Side-chain substitutions in a minibinder against a Brucella SecDF P1 head subdomain protein

The starting design was a 71-residue minibinder set against a SecDF P1 head subdomain domain-containing protein from Brucella. All structures and effects on binding described here were predicted by a model, not measured in a laboratory.

Target sequence: MIKFLAGVIVLLSCQGVSAEPFAVQNANVTFDNSNGELIIAMKIMQPDIRRFSDMTQRNIGRTVSIKVGDQTLSEVRIAEPIKNGFLSITYLESVLSAQKIVKSIINAGTIDVSPKD

Starting design: NDLEPNFSAAQLFEIMYLWTLEKLRDGEGSYEELAKEARIQYEAFFKEYPEDRKDLEALYKKYMAQLKAAA

A model of the two together, with the target as the first chain:
């Protein structure tokens, strides 16, 4: 009964920094005419849009990781809240590799978002 | 089908062409460099979509002529 006090203080520092899943309605490879970049455009499923907006608001000024399973798809700095459920993945190598990413998102049905730091 | 985006092999190839054209217009490569990269990506499309070979070959010829005209 003597040693249990030392462990309690460490447990209080464990905040739930865990991946948060969001259902994806669709995802497409497309060309963003405004900046000349190849992107994956995604729409978050309607029931998850508010929770996605709240997540982006909590993380303004931070970088989040977007994952499917254990695969990191992108790391995105949040400059402002995303209220309409639309987001883009950039810095893609090719149309074919981007299409493979789209297929993995659609097959999973969700993306996982977590703070990087 | 219903689990995939509504993009055919031809539509994805068009997106690749539009991206190549934008690089040309922005000076992100010479015509010769961009045409070489486009050939490499065309060969990759053949491997990924062998059933579409005839249609993709026709599109490739069309898009390379358009790219040259834009140069």
């Amino acid at each position: 009964m003597i040693k249990f006090l030392a462990g309690v203080i460490v447990l209080l520092s464990c905040q739930g920094v865990s991946a948060e899943p969001f259902a994806v309605q669709n995802a497409n490879v497309t060309f963003d005419n405004s900046n000349g970049e190849l992107i994956i455009a995604m729409k978050i499923m309607q029931p998850d849009i508010r929770r996605f907006s709240d997540m982006t608001q909590r993380n303004i000024g931070r970088t989040v990781s977007i994952k499917v399973g254990d695969q990191t798809l992108s790391e995105v700095r949040i400059a402002e809240p995303i209220k309409n459920g639309f987001l883009s993945i950039t810095y893609l190598e090719s149309v074919l590799s981007a299409q493979k990413i789209v297929k993995s998102i659609i097959n999973a049905g969700t993306i996982d978002v977590s703070p990087k730091d | 089908n219903d689990l995939e985006p509504n993009f055919s092999a031809a539509q994805l190839f068009e997106i690749m062409y539009l991206w190549t054209l934008e690089k040309l217009r922005d000076g992100e490569g010479s015509y010769e460099e961009l045409a070489k990269e486009a050939r490499i990506q065309y060969e990759a499309f053949f491997k990924e979509y062998p059933e579409d070979r005839k249609d993709l070959e026709a599109l490739y010829k069309k898009y390379m002529a358009q790219l040259k005209a834009a140069a």

The binder's first helix supplied most of the interface. L12 and M16 lay against target V95, with L12 also reaching target Q99. I15 rested on target strand residues V29 and T30, W19 on target F31, L38 and E93, and E22 on target F31 and G36. In the preceding loop, P5 met target V102 and F7 met target N28. From the second helix, F45 covered target V95 and L96, and E48 also touched the latter.

1. Carrying I15→N/F45→W, the binder was predicted to be far weaker than the starting design. It could not be placed reliably on the target, so no contacts explain the result. A polar amide at a hydrophobic contact, or crowding by tryptophan, may have been responsible.

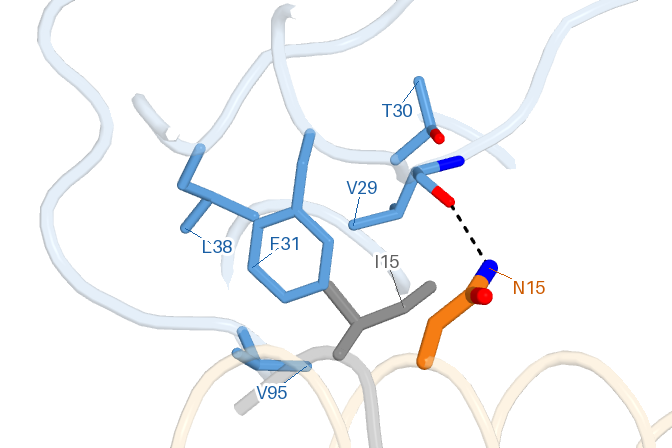
I15→N beside target V29, T30 and V95, with the old side chain gray, the new one orange and target residues blue. The close-ups each come from a single predicted structure, whose polar contacts are dashed; the text follows the consensus of the predictions, so the two can differ.

2. For F7→K/D26→K, predicted affinity improved greatly. K7 exchanged phenylalanine's contact with target N28 for packing against target V29 and a hydrogen bond to its backbone. Where D26 had lacked a steady partner, K26 bonded to the backbone of target N35 and formed a salt bridge with target E37, suggesting that positive charge suited this loop. Binder L18 also gained contact with target F31. This variant became the working design.

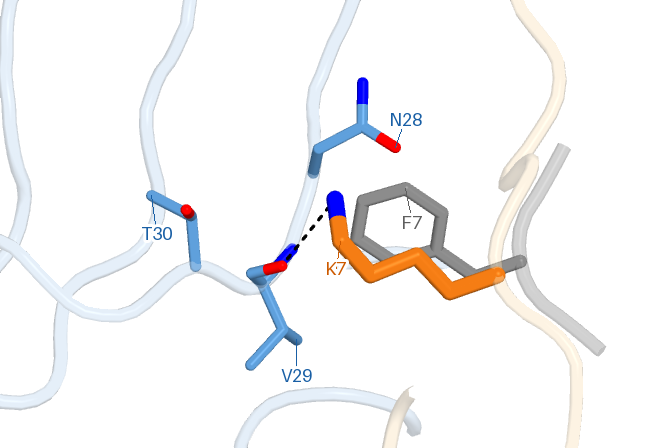
F7→K beside target N28, V29 and T30.

3. The change I15→Q/A44→F made the modelled hold much looser. No dependable bound arrangement emerged. Isoleucine had again given way to a polar residue, although phenylalanine might also have crowded target L96, which A44 only grazed.

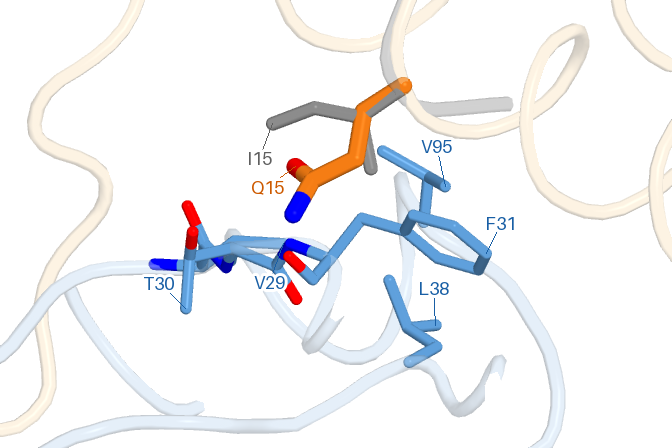
I15→Q, laid onto the earlier design's pose, near target V29, T30 and V95.

4. With L3→R/E4→D/E48→L, predicted binding weakened. L3 had lain against target Q25, N26 and I106, whereas R3 kept only the last. D4 made fewer glancing contacts than E4, and L48 still met target L96. Reduced packing by the binder's loop was a plausible cause.

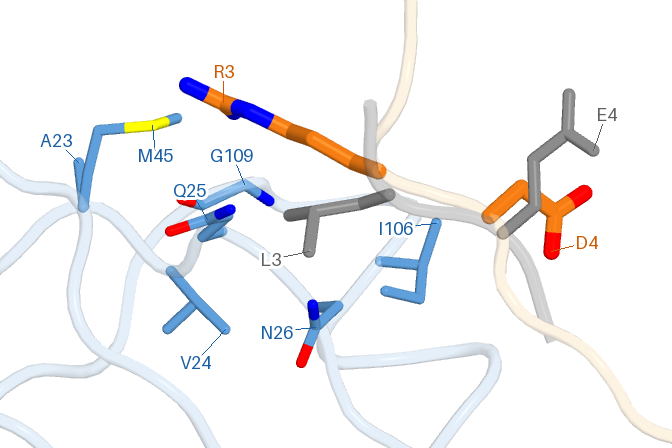
L3→R/E4→D near target Q25, N26 and I106.

5. As a result of P5→Q/L18→E/E48→I, computed affinity fell sharply. Q5 lost the contact that proline made with target I106 in the working design. E18 stayed against target F31, probably a poor setting for a carboxylate. I48 kept target L96, but binder F45 left target V95.

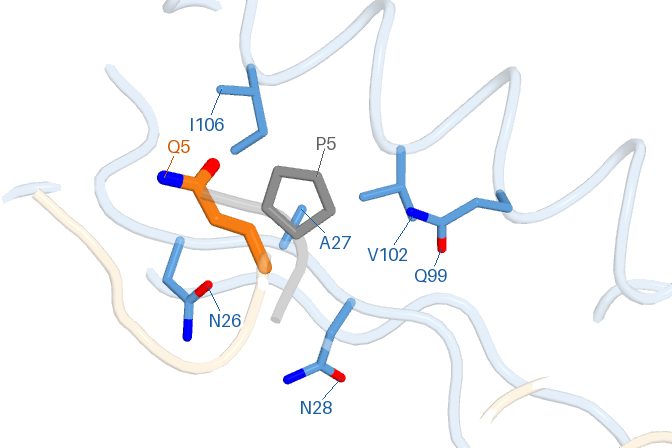
P5→Q near target A27, V102 and I106.

6. The L18→V/E22→Y/A44→I form was predicted to grip less tightly. V18 and Y22 kept their predecessors' partners, and I44 settled against target L96. However, K7 lost its bond to the backbone of target V29 and F45 left target V95, losses that may have outweighed the added packing.

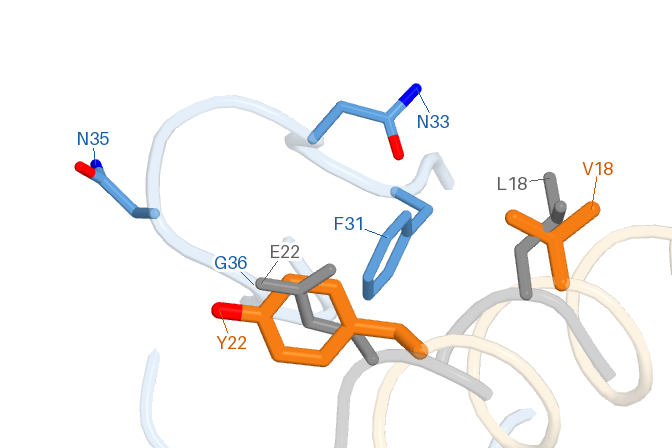
L18→V/E22→Y beside target F31 and G36.

7. Carrying L3→D/E4→D/E22→S, the binder was predicted to be stronger than the working design. D3 traded leucine's packing for a backbone hydrogen bond to target N26, while D4 only brushed target N28. S22 preserved contact with target F31 and G36 and bonded to the latter's backbone, a close approach that may suit a small hydroxyl side chain. P5 gained a backbone bond to target Q99, and I15 and W19 reached target V95 as F45 left it. All three substitutions joined the two lysines in the working design.

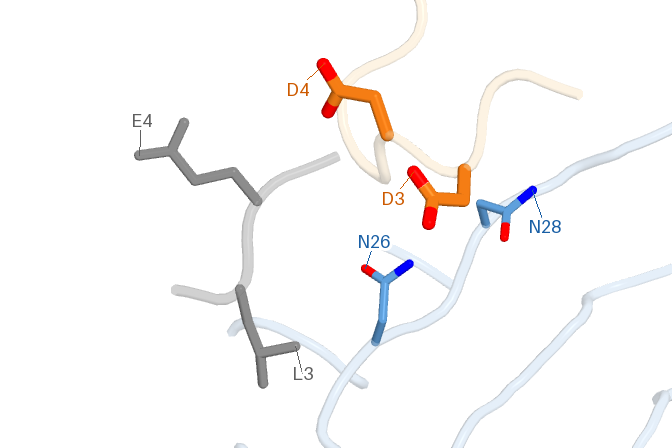
L3→D/E4→D near target N26 and N28, with the old binder laid onto the new pose.

8. For K7→T/F45→N/Y49→R, predicted affinity diminished greatly. T7 retained the bond to target V29, and positions 45 and 49 touched the target only lightly before and after. The backbone bonds from D3 and P5 disappeared, so replacing the two aromatic residues may have acted indirectly, by changing how the binder sat.

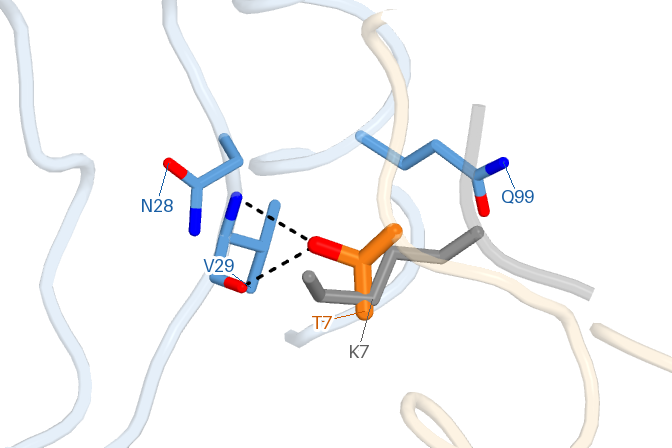
K7→T near target N28, V29 and Q99.

9. The change K7→F/L12→N/I15→V greatly loosened the modelled hold. F7 moved against target Q99, giving up the bond to target V29. N12 hydrogen-bonded to target Q99 but put a polar group against target V95, and V15 no longer reached target V29. New contacts elsewhere apparently did not offset these changes and the loss of the D3 and P5 bonds.

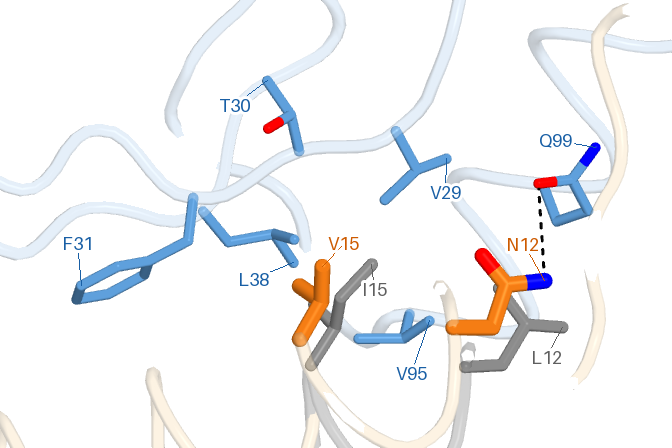
L12→N/I15→V among target V29, F31, V95 and Q99.

10. With L12→Q/L18→V/K26→N, predicted binding weakened severely. The replaced residues had engaged target V95 and Q99, target F31, and the backbone of target N35 and G36, respectively. The variant's placement was too uncertain to show which mattered most.

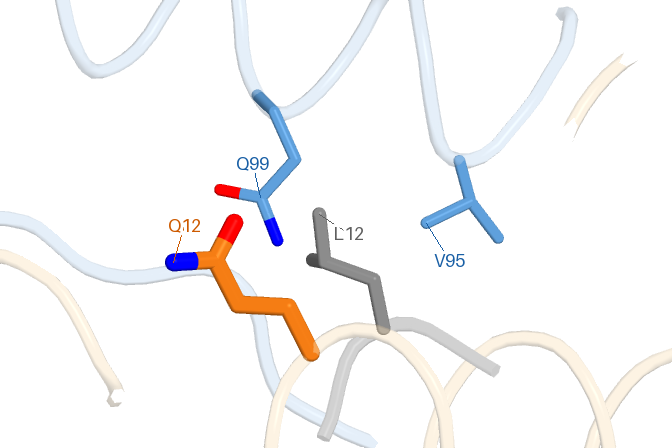
L12→Q beside target V95 and Q99.

11. As a result of D3→T/L12→A, computed affinity dropped steeply. T3 lost the bond to target N26, and A12 scarcely reached target V95 and Q99. P5 and K7 also lost their hydrogen bonds. Alanine was probably too short to fill leucine's space.

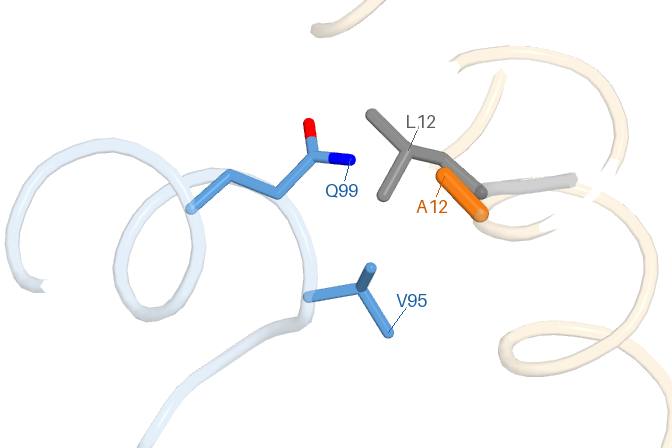
L12→A beside target V95 and Q99.

12. The D2→L/P5→I/F45→R form was predicted to grip far less tightly. L2 lost the backbone bond that D2 made to target N28, I5 lost proline's bond to target Q99 and its packing on target I106, and R45 found no steady partner. Proline's rigid ring may have helped to shape the loop for backbone bonding.

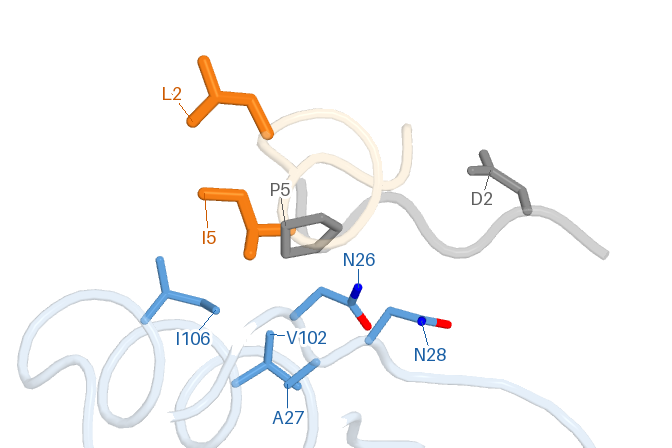
D2→L/P5→I near target A27, N28 and I106.

13. Carrying D2→E/L12→F/K26→R, the binder was expected to be much weaker. Although each substitution kept its charge or hydrophobic character, the binder shifted. F12 exchanged target Q99 for L96, R26 bonded to the backbone of target N33, S34 and N35, and positions 2, 3 and 5 lost their bonds. The larger side chains may not have fitted the earlier arrangement.

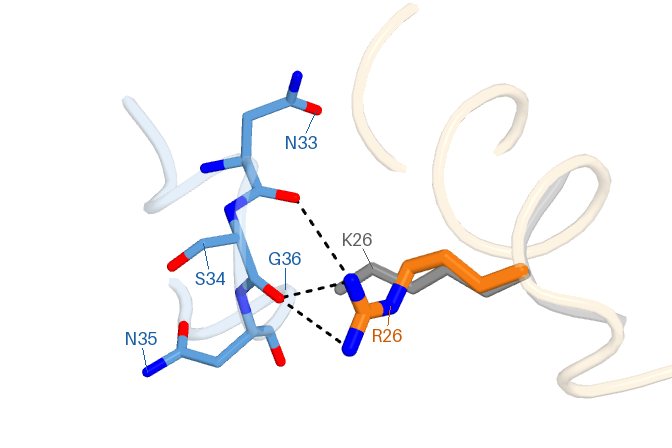
K26→R beside target N33, S34, N35 and G36, with the old binder laid onto the new pose.

14. For K7→M/S22→Y, predicted affinity diminished. M7 lay against target V29 and Y22 against target F31, N35 and G36, but neither kept its predecessor's hydrogen bond. New bonds from binder N6 to target A27 and Q99 apparently did not compensate.

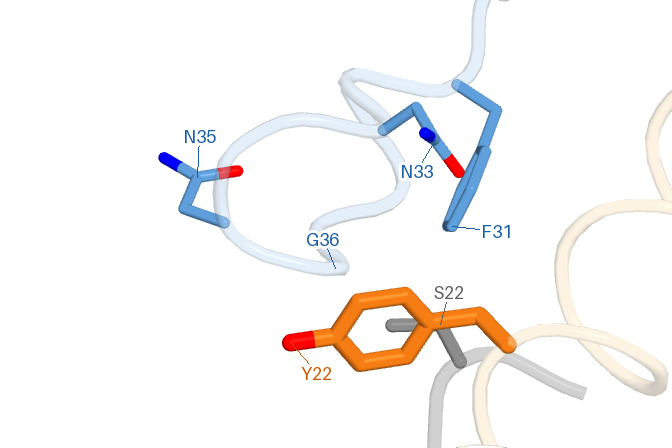
S22→Y beside target F31, N35 and G36.

15. The change N6→H/L12→A left the modelled hold far looser. A12 again barely reached target V95 and Q99, and the D3 and P5 bonds vanished. H6 gave up only a faint contact, so the lost leucine, shared with variant 11, was the likelier cause.

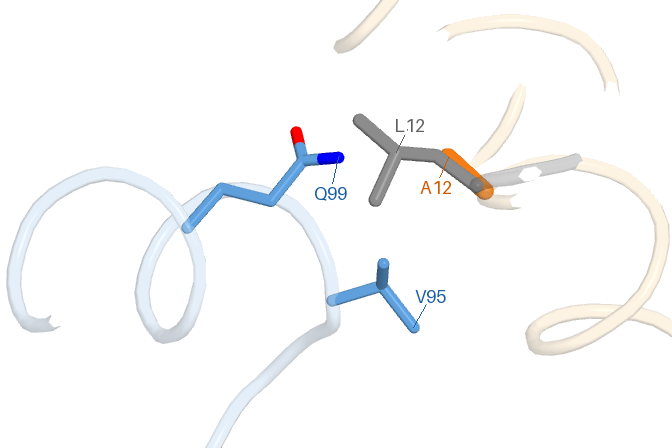
L12→A facing target V95 and Q99.

16. With N6→S/K26→E/A44→V, predicted binding weakened greatly. S6 bonded to target Q99 and V44 met target L96, but E26 lost hold of the target loop and S22 separated from target G36. Repulsion from target E37 would fit both this result and the unengaged D26 of the starting design.

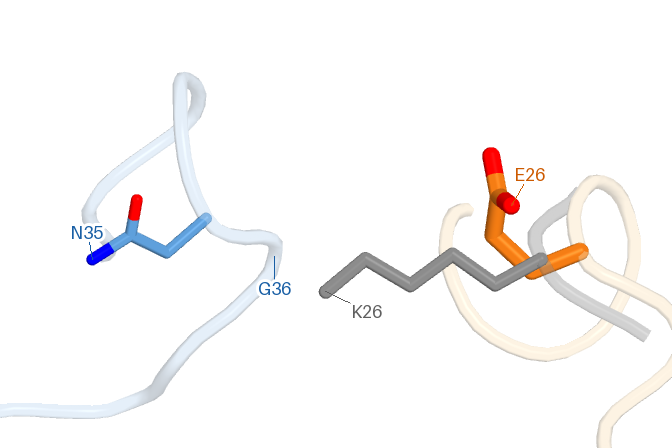
K26→E near target N35 and G36.

17. As a result of L18→V/A44→W/F45→I, computed affinity decreased sharply. V18 still met target F31, I45 had no steady partner, and W44 spread across target L96, Q99, K100 and K103. Meanwhile D3, P5 and K7 lost their hydrogen bonds, suggesting that bulk on the second helix came at the expense of the binder's loop.

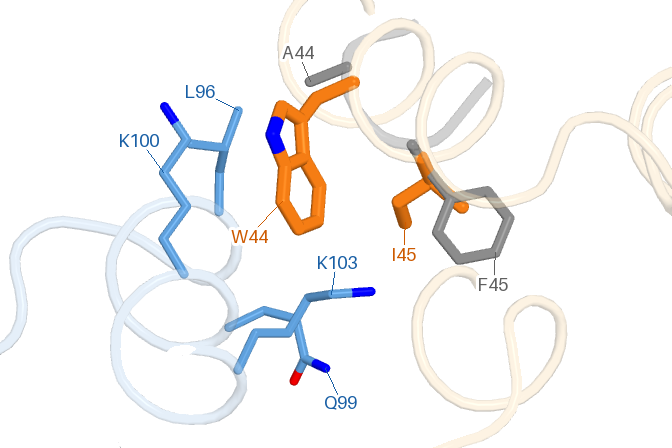
A44→W/F45→I near target L96, Q99, K100 and K103, with the old binder laid onto the new pose.

The best design overall was variant 7, which carried L3→D/E4→D/F7→K/E22→S/D26→K and was predicted to bind far better than the start.

Final design: NDDDPNKSAAQLFEIMYLWTLSKLRKGEGSYEELAKEARIQYEAFFKEYPEDRKDLEALYKKYMAQLKAAA

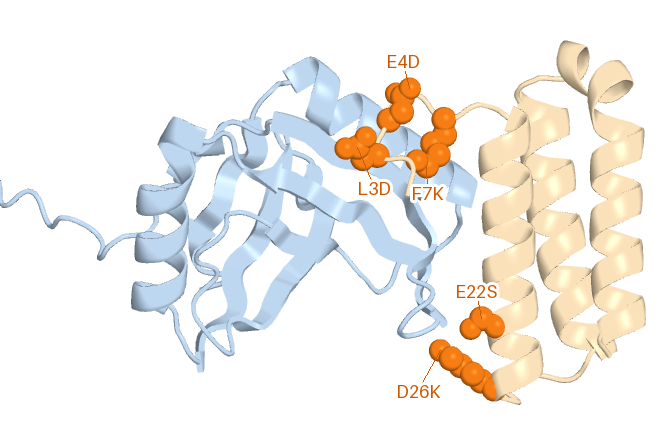
The final complex, with the target pale blue, the binder pale orange and side chains that differ from the start as orange spheres.

The predictions favored a hydrophobic center with hydrogen bonds on either side. Binder L12, I15, M16, L18 and W19 covered the target surface around V29, F31, L38 and V95, although M16 and W19 were never varied. On one side, a loop bearing D2, D3, P5 and K7 bonded to target N28, N26, Q99 and V29, respectively. On the other, a small hydroxyl side chain at binder position 22 and lysine at 26 engaged the target backbone around N35 and G36. The second helix added a bond from Q41 to the backbone of target V95 and a salt bridge from E48 to target K100.

Because substitutions always came in groups, preferences at single positions remain inferences. The predictions disfavored binders with polar or resized replacements for L12, I15 or L18, an acid at 26, tyrosine at 22, larger residues at 44, or the loss of P5 or F45. They favored keeping the backbone hydrogen bonds over adding bulk for extra contact.